# Mutating a minibinder against a Pseudonocardia biotin/lipoyl-containing protein

The target is a biotin/lipoyl-containing protein from Pseudonocardia.

Target sequence: MAELVVPRLGVSVTTVTIVEWLAEDGASVLAGDPVLTVATDKTEVEIEAVADGVLRHGAEPESDHPVGAVIGAID

Starting binder sequence: NNRRNTPAAIAARVRRLRGRFRRLLEKSAPELPPELVERFRAAVGERSTEQELRQLSVELLPARKRGRALRAAAQ

The predicted pose of the binder on its target:
Amino acid sequence: MAELVVPRLGVSVTTVTIVEWLAEDGASVLAGDPVLTVATDKTEVEIEAVADGVLRHGAEPESDHPVGAVIGAID
Amino acid sequence: NNRRNTPAAIAARVRRLRGRFRRLLEKSAPELPPELVERFRAAVGERSTEQELRQLSVELLPARKRGRALRAAAQ
Repeated sequence: MAELVVPRLGVSVTTVTIVEWLAEDGASVLAGDPVLTVATDKTEVEIEAVADGVLRHGAEPESDHPVGAVIGAID
Repeated sequence: NNRRNTPAAIAARVRRLRGRFRRLLEKSAPELPPELVERFRAAVGERSTEQELRQLSVELLPARKRGRALRAAAQ
């Protein structure tokens, strides 16, 4: 099991908003697959799967999360 | 990644992002000034690039957050 966390995106970026999941909850994913789009006040960033496995959603679209928050997992 | 940057993959991603933006805009429209909604509608088009569509999504984000807050307060 690997956790998906909000990455550091810049010195001044403290939170992101979940825009959309790019893979379904429970889908099989490969490391490097884009799985989630998040947004700052400046840009969108696609978060990639950190491992092969089964994706678990841990956050809803339009919710806000700080850098380092766990927003999903790959089992 | 070559498979993500084929002409077909780029076209599919642009279509997905355009559809996503239009959906988010219409969801937010009741909480926005009508002239701002029309400006967003005019800005998104068949020739929009991926970067332009992602930037439009970021520009819409403050309005989406306000609409979310208003809906939550009404509950």

Every structure and every effect on binding described here comes from computation, not from an experiment.

## 1. R71W

How would you describe the impact of R71W on binding? Strongly negative, the prediction says. In the starting design, R71 on the binder's helix 3 only grazes the target's E62. With tryptophan there, the binder can no longer be placed on the target with confidence. Trading a positive charge for a bulky ring near an acidic residue may hurt, though so faint a contact hardly explains so large a loss. R71 stays.

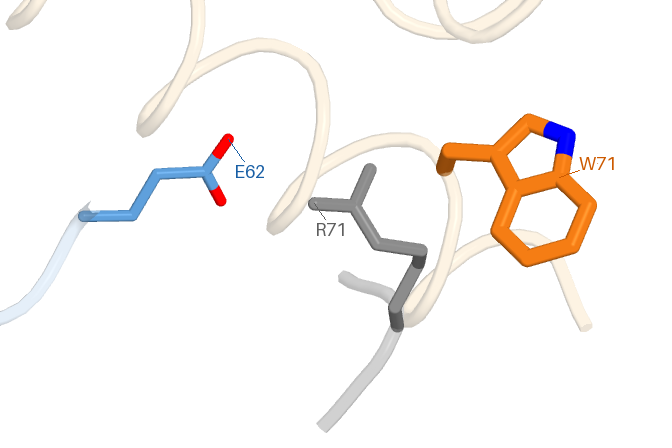
R71W, laid onto the earlier design's pose near the target's E62, with the old side chain gray, the new one orange and target residues blue. In every panel, a dashed line is a polar contact in that particular model; the text follows the consensus of the predictions, so the two can differ.

## 2. R3N

Does the R3N mutant enhance binding to the target? No, it is predicted to reduce binding. R3 lies in a binder loop and has no lasting contact with the target, yet the mutant's position on the target becomes uncertain. The contacts do not explain this, and we keep the starting design.

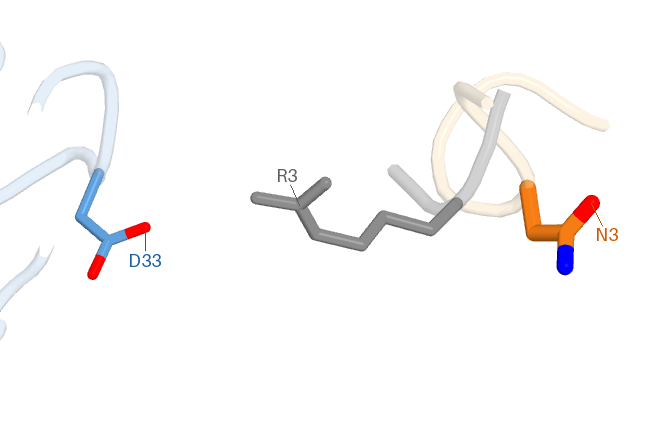
R3N, shown with the target's D33.

## 3. L61D

Tighter or looser binding after L61D? Much looser, by prediction. L61 on helix 3 rests against the target's T17, whereas the aspartate mutant finds no convincing way to dock. Aspartate removes nonpolar surface and brings a negative charge near the target's E62, so lost packing and repulsion could both contribute. The mutation is dropped.

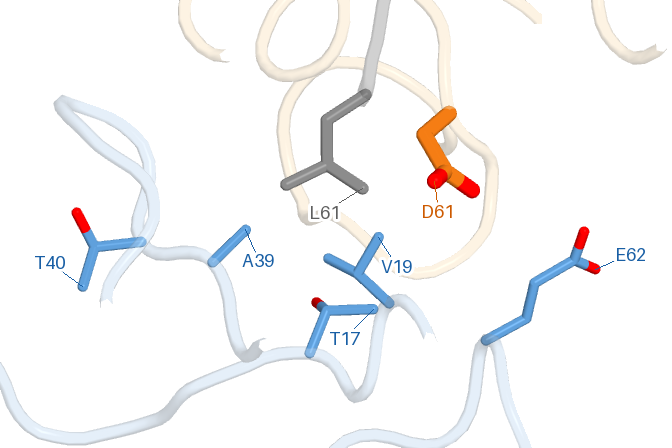
L61D, laid onto the earlier design's pose, with the target's T17, V19, A39, T40 and E62.

## 4. R54Y

What impact does R54Y have on binding? A large negative one is expected. R54 on helix 3 lies against the target's E44 and forms salt bridges with E44 and E46. Tyrosine can donate a hydrogen bond but has no positive charge to offer these carboxylates, which probably explains why no reliable complex emerges. The starting design is still the best design so far.

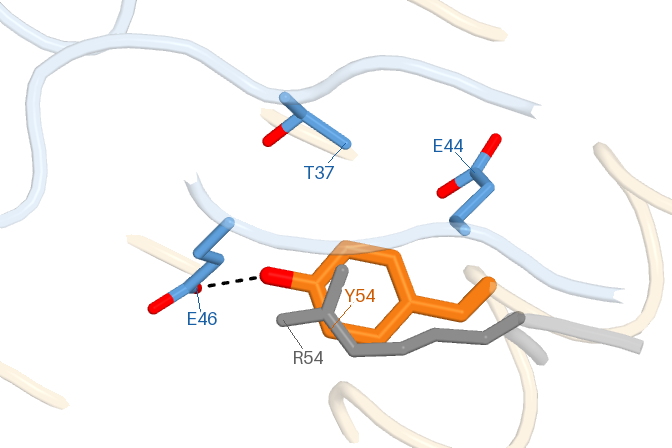
R54Y, shown with the target's T37, E44 and E46.

## 5. P62V

Does P62V enhance binding? Yes, predicted binding improves. The binder's P62, in helix 3, has no steady partner, while valine packs against the target's D41. Proline also lacks the backbone NH that a helix uses for hydrogen bonding, so replacing it may steady the helix.

Other contacts shift too. The binder's K27 gains packing on the target's E62, while R16 loses its salt bridge to the target's E46, S57 its hydrogen bond to E44, and K65 its packing on T17. P62V is carried forward.

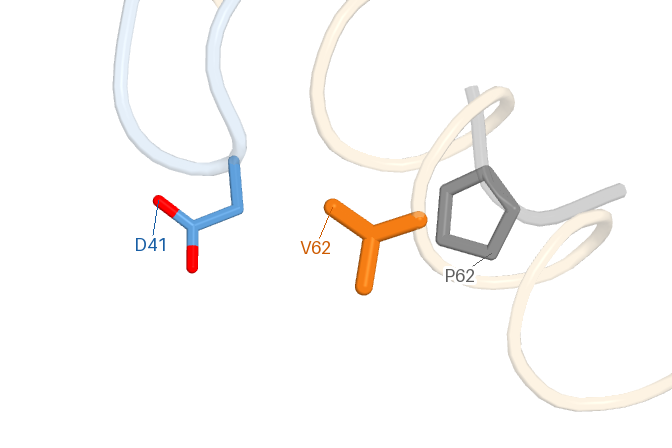
P62V, shown with the target's D41.

## 6. L17K

Is binding tighter or looser with L17K? Far looser, as modelled. L17 on helix 1 makes no consistent contact with the target, so lost contacts cannot explain why the mutant has no dependable bound position. The leucine may instead support the binder's own fold, a job that suits a charged lysine poorly. L17 stays.

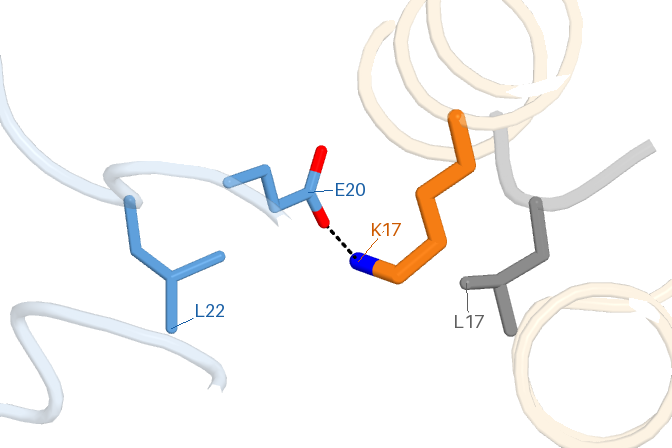
L17K, shown with the target's E20 and L22.

## 7. K27T

How would you describe the effect of K27T? Negligible, according to the computation. K27 on helix 1 packs against the target's E62 and forms a salt bridge with it. Threonine keeps the packing and gives up the charge pair, which suggests that this particular bridge adds little. The best design so far keeps K27.

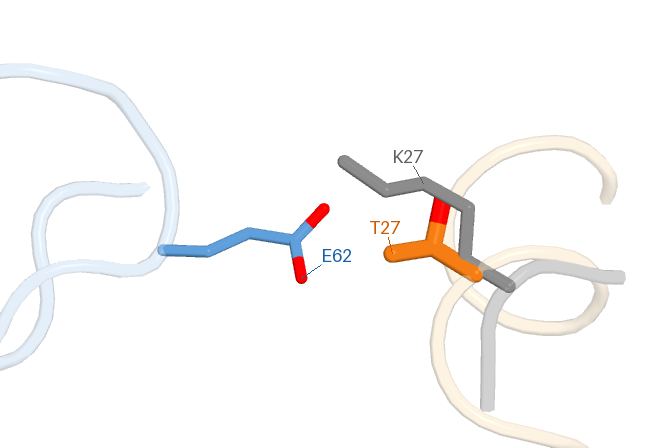
K27T, shown with the target's E62.

## 8. L61R

Does the L61R mutant bind the target better? Yes, it is predicted to. In the best design so far, L61 only brushes the target's T17, V19 and A39. Arginine packs on V19 and forms salt bridges with the target's E44 and E62. Meanwhile the binder's K65 gains a salt bridge to the target's D41, and K27 lets go of E62.

Recall how poorly aspartate fares here. The site seems to suit a long side chain that can lie across nonpolar surface and present a positive tip to the surrounding glutamates. L61R joins P62V.

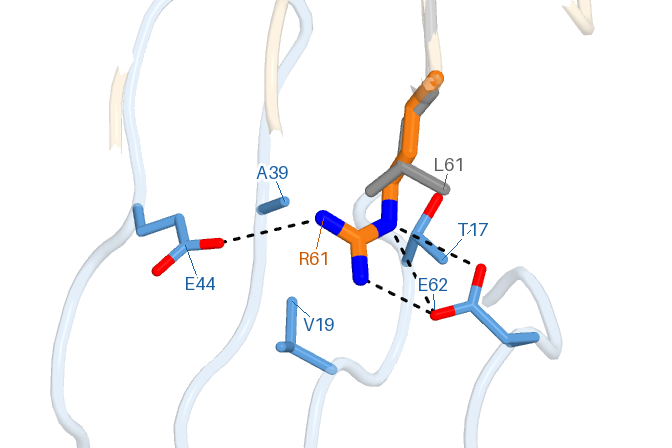
L61R, shown with the target's T17, V19, A39, E44 and E62.

## 9. V62A

Tighter or looser after V62A? Much looser, in the prediction. The binder's V62 leans on the target's D41, but alanine makes no stable contact. The binder's E50 also comes close to the target's E46, a like charge. Alanine is an excellent helix former, so valine's advantage probably involves its packing and not just the removal of proline. V62 stays.

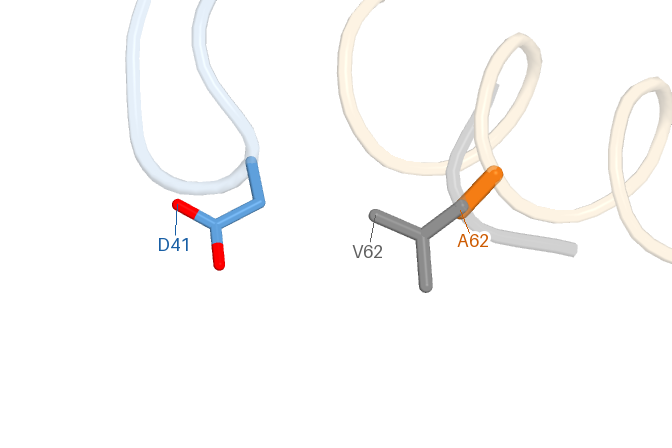
V62A, shown with the target's D41.

## 10. R16H

What is the impact of R16H on binding? Positive, as computed. R16 on helix 1 forms a salt bridge with the target's E20, and histidine replaces it with a hydrogen bond and packing against the same residue. A compact ring may fit here more snugly than a long, flexible arginine, with less motion to give up on binding. R16H is carried forward with P62V and L61R.

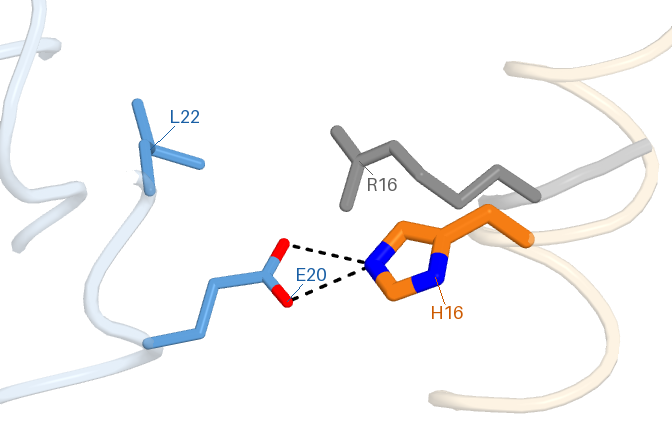
R16H, shown with the target's E20 and L22.

## 11. Q55Y

Does Q55Y strengthen binding? No, it is expected to weaken it. Q55 on helix 3 just skims the target's K42, and tyrosine does no more. The larger ring gains no contact, but the contacts do not show why it does harm. Q55 stays.

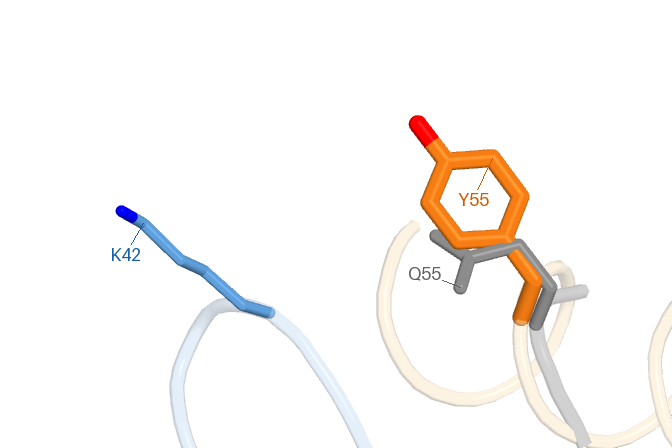
Q55Y, shown with the target's K42.

## 12. V58Y

Does V58Y make binding tighter or looser? Far looser, the modelling suggests. V58 on helix 3 nestles against the target loop formed by D41, K42 and T43. With tyrosine, no trustworthy docked arrangement appears. A plausible reading is that helix and loop sit too close to admit an aromatic ring. The mutation is set aside.

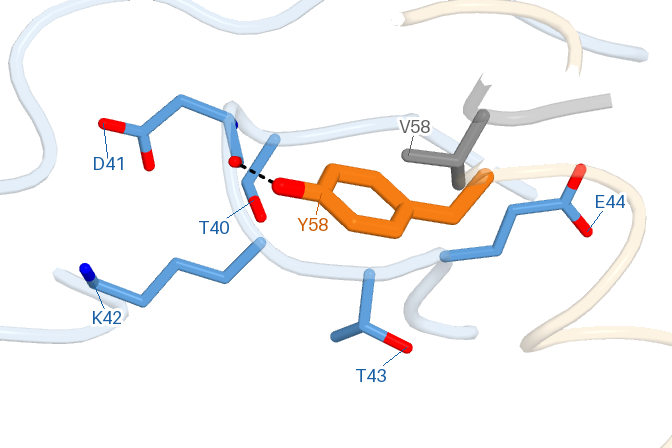
V58Y, shown with the target's T40, D41, K42, T43 and E44.

## 13. R20D

How would you describe the impact of R20D? Sharply negative, by prediction. The binder's R20, on helix 1, packs against the target's V19 and E20 and forms salt bridges with E20 and E44. Aspartate is shorter and oppositely charged, so it likely turns attraction into repulsion, and the mutant has no well-defined place on the target. R20 stays.

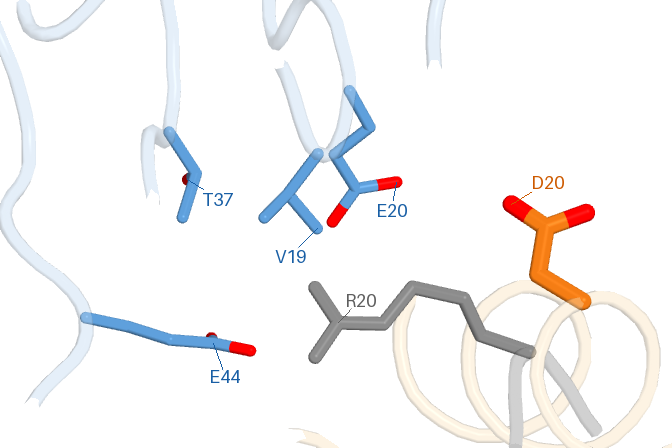
R20D, shown with the target's V19, E20, T37 and E44.

## 14. R20Q

Does the R20Q mutant enhance binding? No, predicted binding falls steeply. Glutamine hydrogen-bonds to the target's E20 but loses arginine's salt bridges and its packing on V19 and E20. Avoiding repulsion is apparently not enough, and the position seems to need arginine's charge, its reach or both. Again we keep R20.

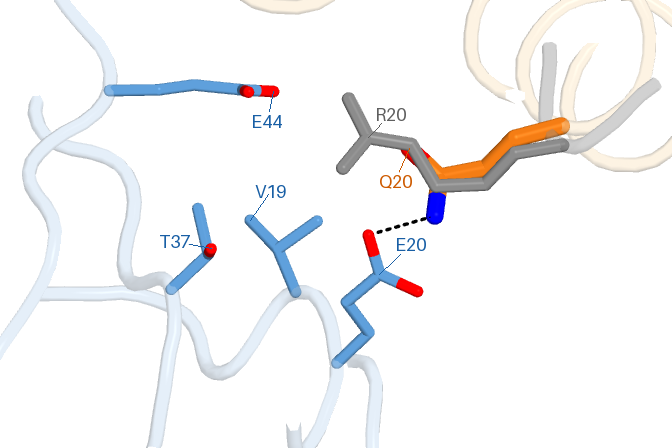
R20Q, shown with the target's V19, E20, T37 and E44.

## 15. K65E

Tighter or looser binding after K65E? Much looser, as computed. K65 on helix 3 forms a salt bridge with the target's D41, whereas glutamate finds no lasting partner. The reversed charge is probably pushed away by the aspartate that attracts lysine. K65 stays.

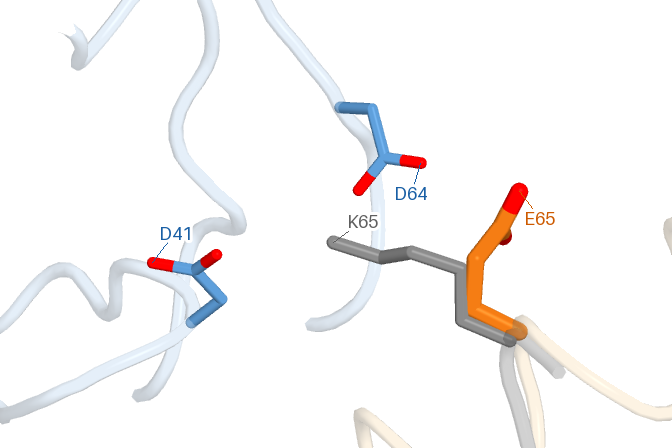
K65E, shown with the target's D41 and D64.

## 16. V58T

What effect does V58T have on binding? A negative one is predicted. Threonine keeps valine's packing on the target's D41 and K42 but loses T43, and the binder's R61 loses a contact with the target's T17. Threonine is about valine's size, with a hydroxyl in place of a methyl. Taken with the larger loss for tyrosine, this suggests that the loop prefers a partner both small and nonpolar. V58 stays.

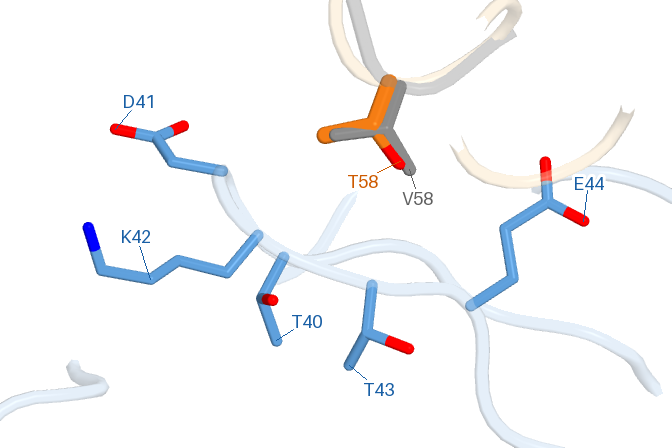
V58T, shown with the target's T40, D41, K42, T43 and E44.

## 17. V62A

Does V62A enhance binding now that the binder carries H16? No, it is predicted to reduce binding greatly. Alanine again loses valine's packing on the target's D41, and this time the binder's V58 and K65 lose their hold on D41 as well. V62 may help seat this whole stretch of helix 3 against the loop, and it is retained.

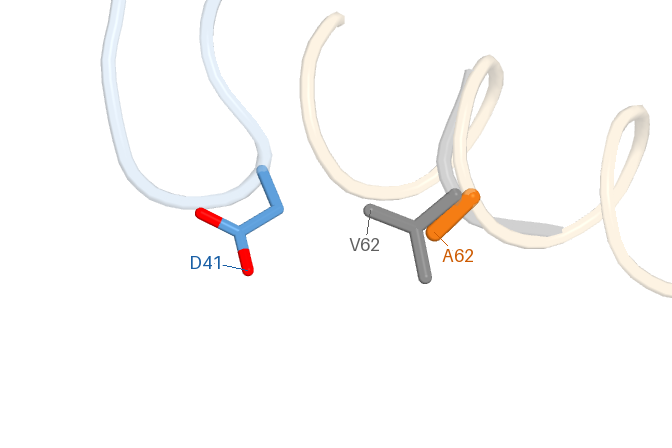
V62A, shown with the target's D41.

## 18. L24K

Is binding tighter or looser after L24K? Looser, as modelled. L24 on helix 1 packs against the target's E62, and lysine forms a salt bridge with it instead. The binder's R4 and R54 gain packing on the target's P34 and E46, respectively. However, the binder's R61 loses its packing on the target's V19 and its salt bridge to E44, and the binder's E50 approaches the like-charged E46. The new bridge seems not to repay the disturbance around it, and L24 stays.

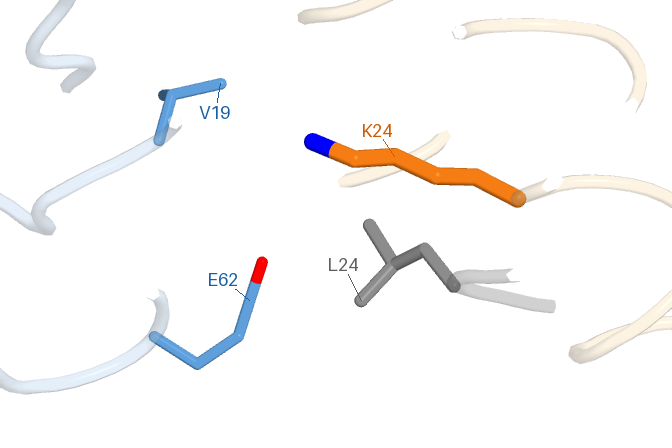
L24K, shown with the target's V19 and E62.

## The resulting design

The best design overall is R16H+L61R+P62V. It is predicted to bind far better than the starting design, and its interface is modelled with confidence.

Final binder sequence: NNRRNTPAAIAARVRHLRGRFRRLLEKSAPELPPELVERFRAAVGERSTEQELRQLSVELRVARKRGRALRAAAQ

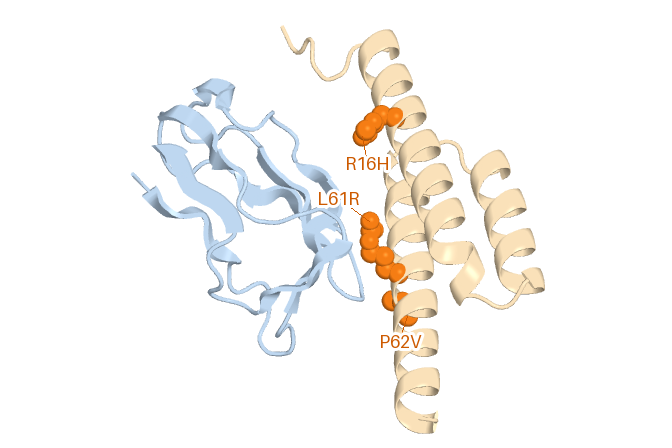
The whole final complex, with the target pale blue, the binder pale orange and the side chains that differ from the start as orange spheres.

## What does this target want from a binder?

The predictions favor long, positive side chains placed against the target's acidic residues. The binder's R20 pairs with the target's E20 and E44, R54 with E44 and E46, R61 with E44 and E62, and K65 with D41. The binder's R64 also pairs with E62, though no mutant tests it.

They also favor close packing. Compact, nonpolar valines at binder positions 58 and 62 suit the target loop around D41. Histidine at 16 and leucine at 24, which pack on the target's E20 and E62 respectively, both outperform residues that form salt bridges there, so a charge pair is not automatically the best choice.

The predictions argue against acidic residues at binder positions 20, 61 and 65, and against glutamine at 20 or tyrosine at 54. They likewise disfavor a bulky or polar residue at 58 and alanine or proline at 62. Finally, they favor leaving the binder's R3, L17, Q55 and R71 in place over the replacements tried: a residue with little or no target contact is not necessarily free to change.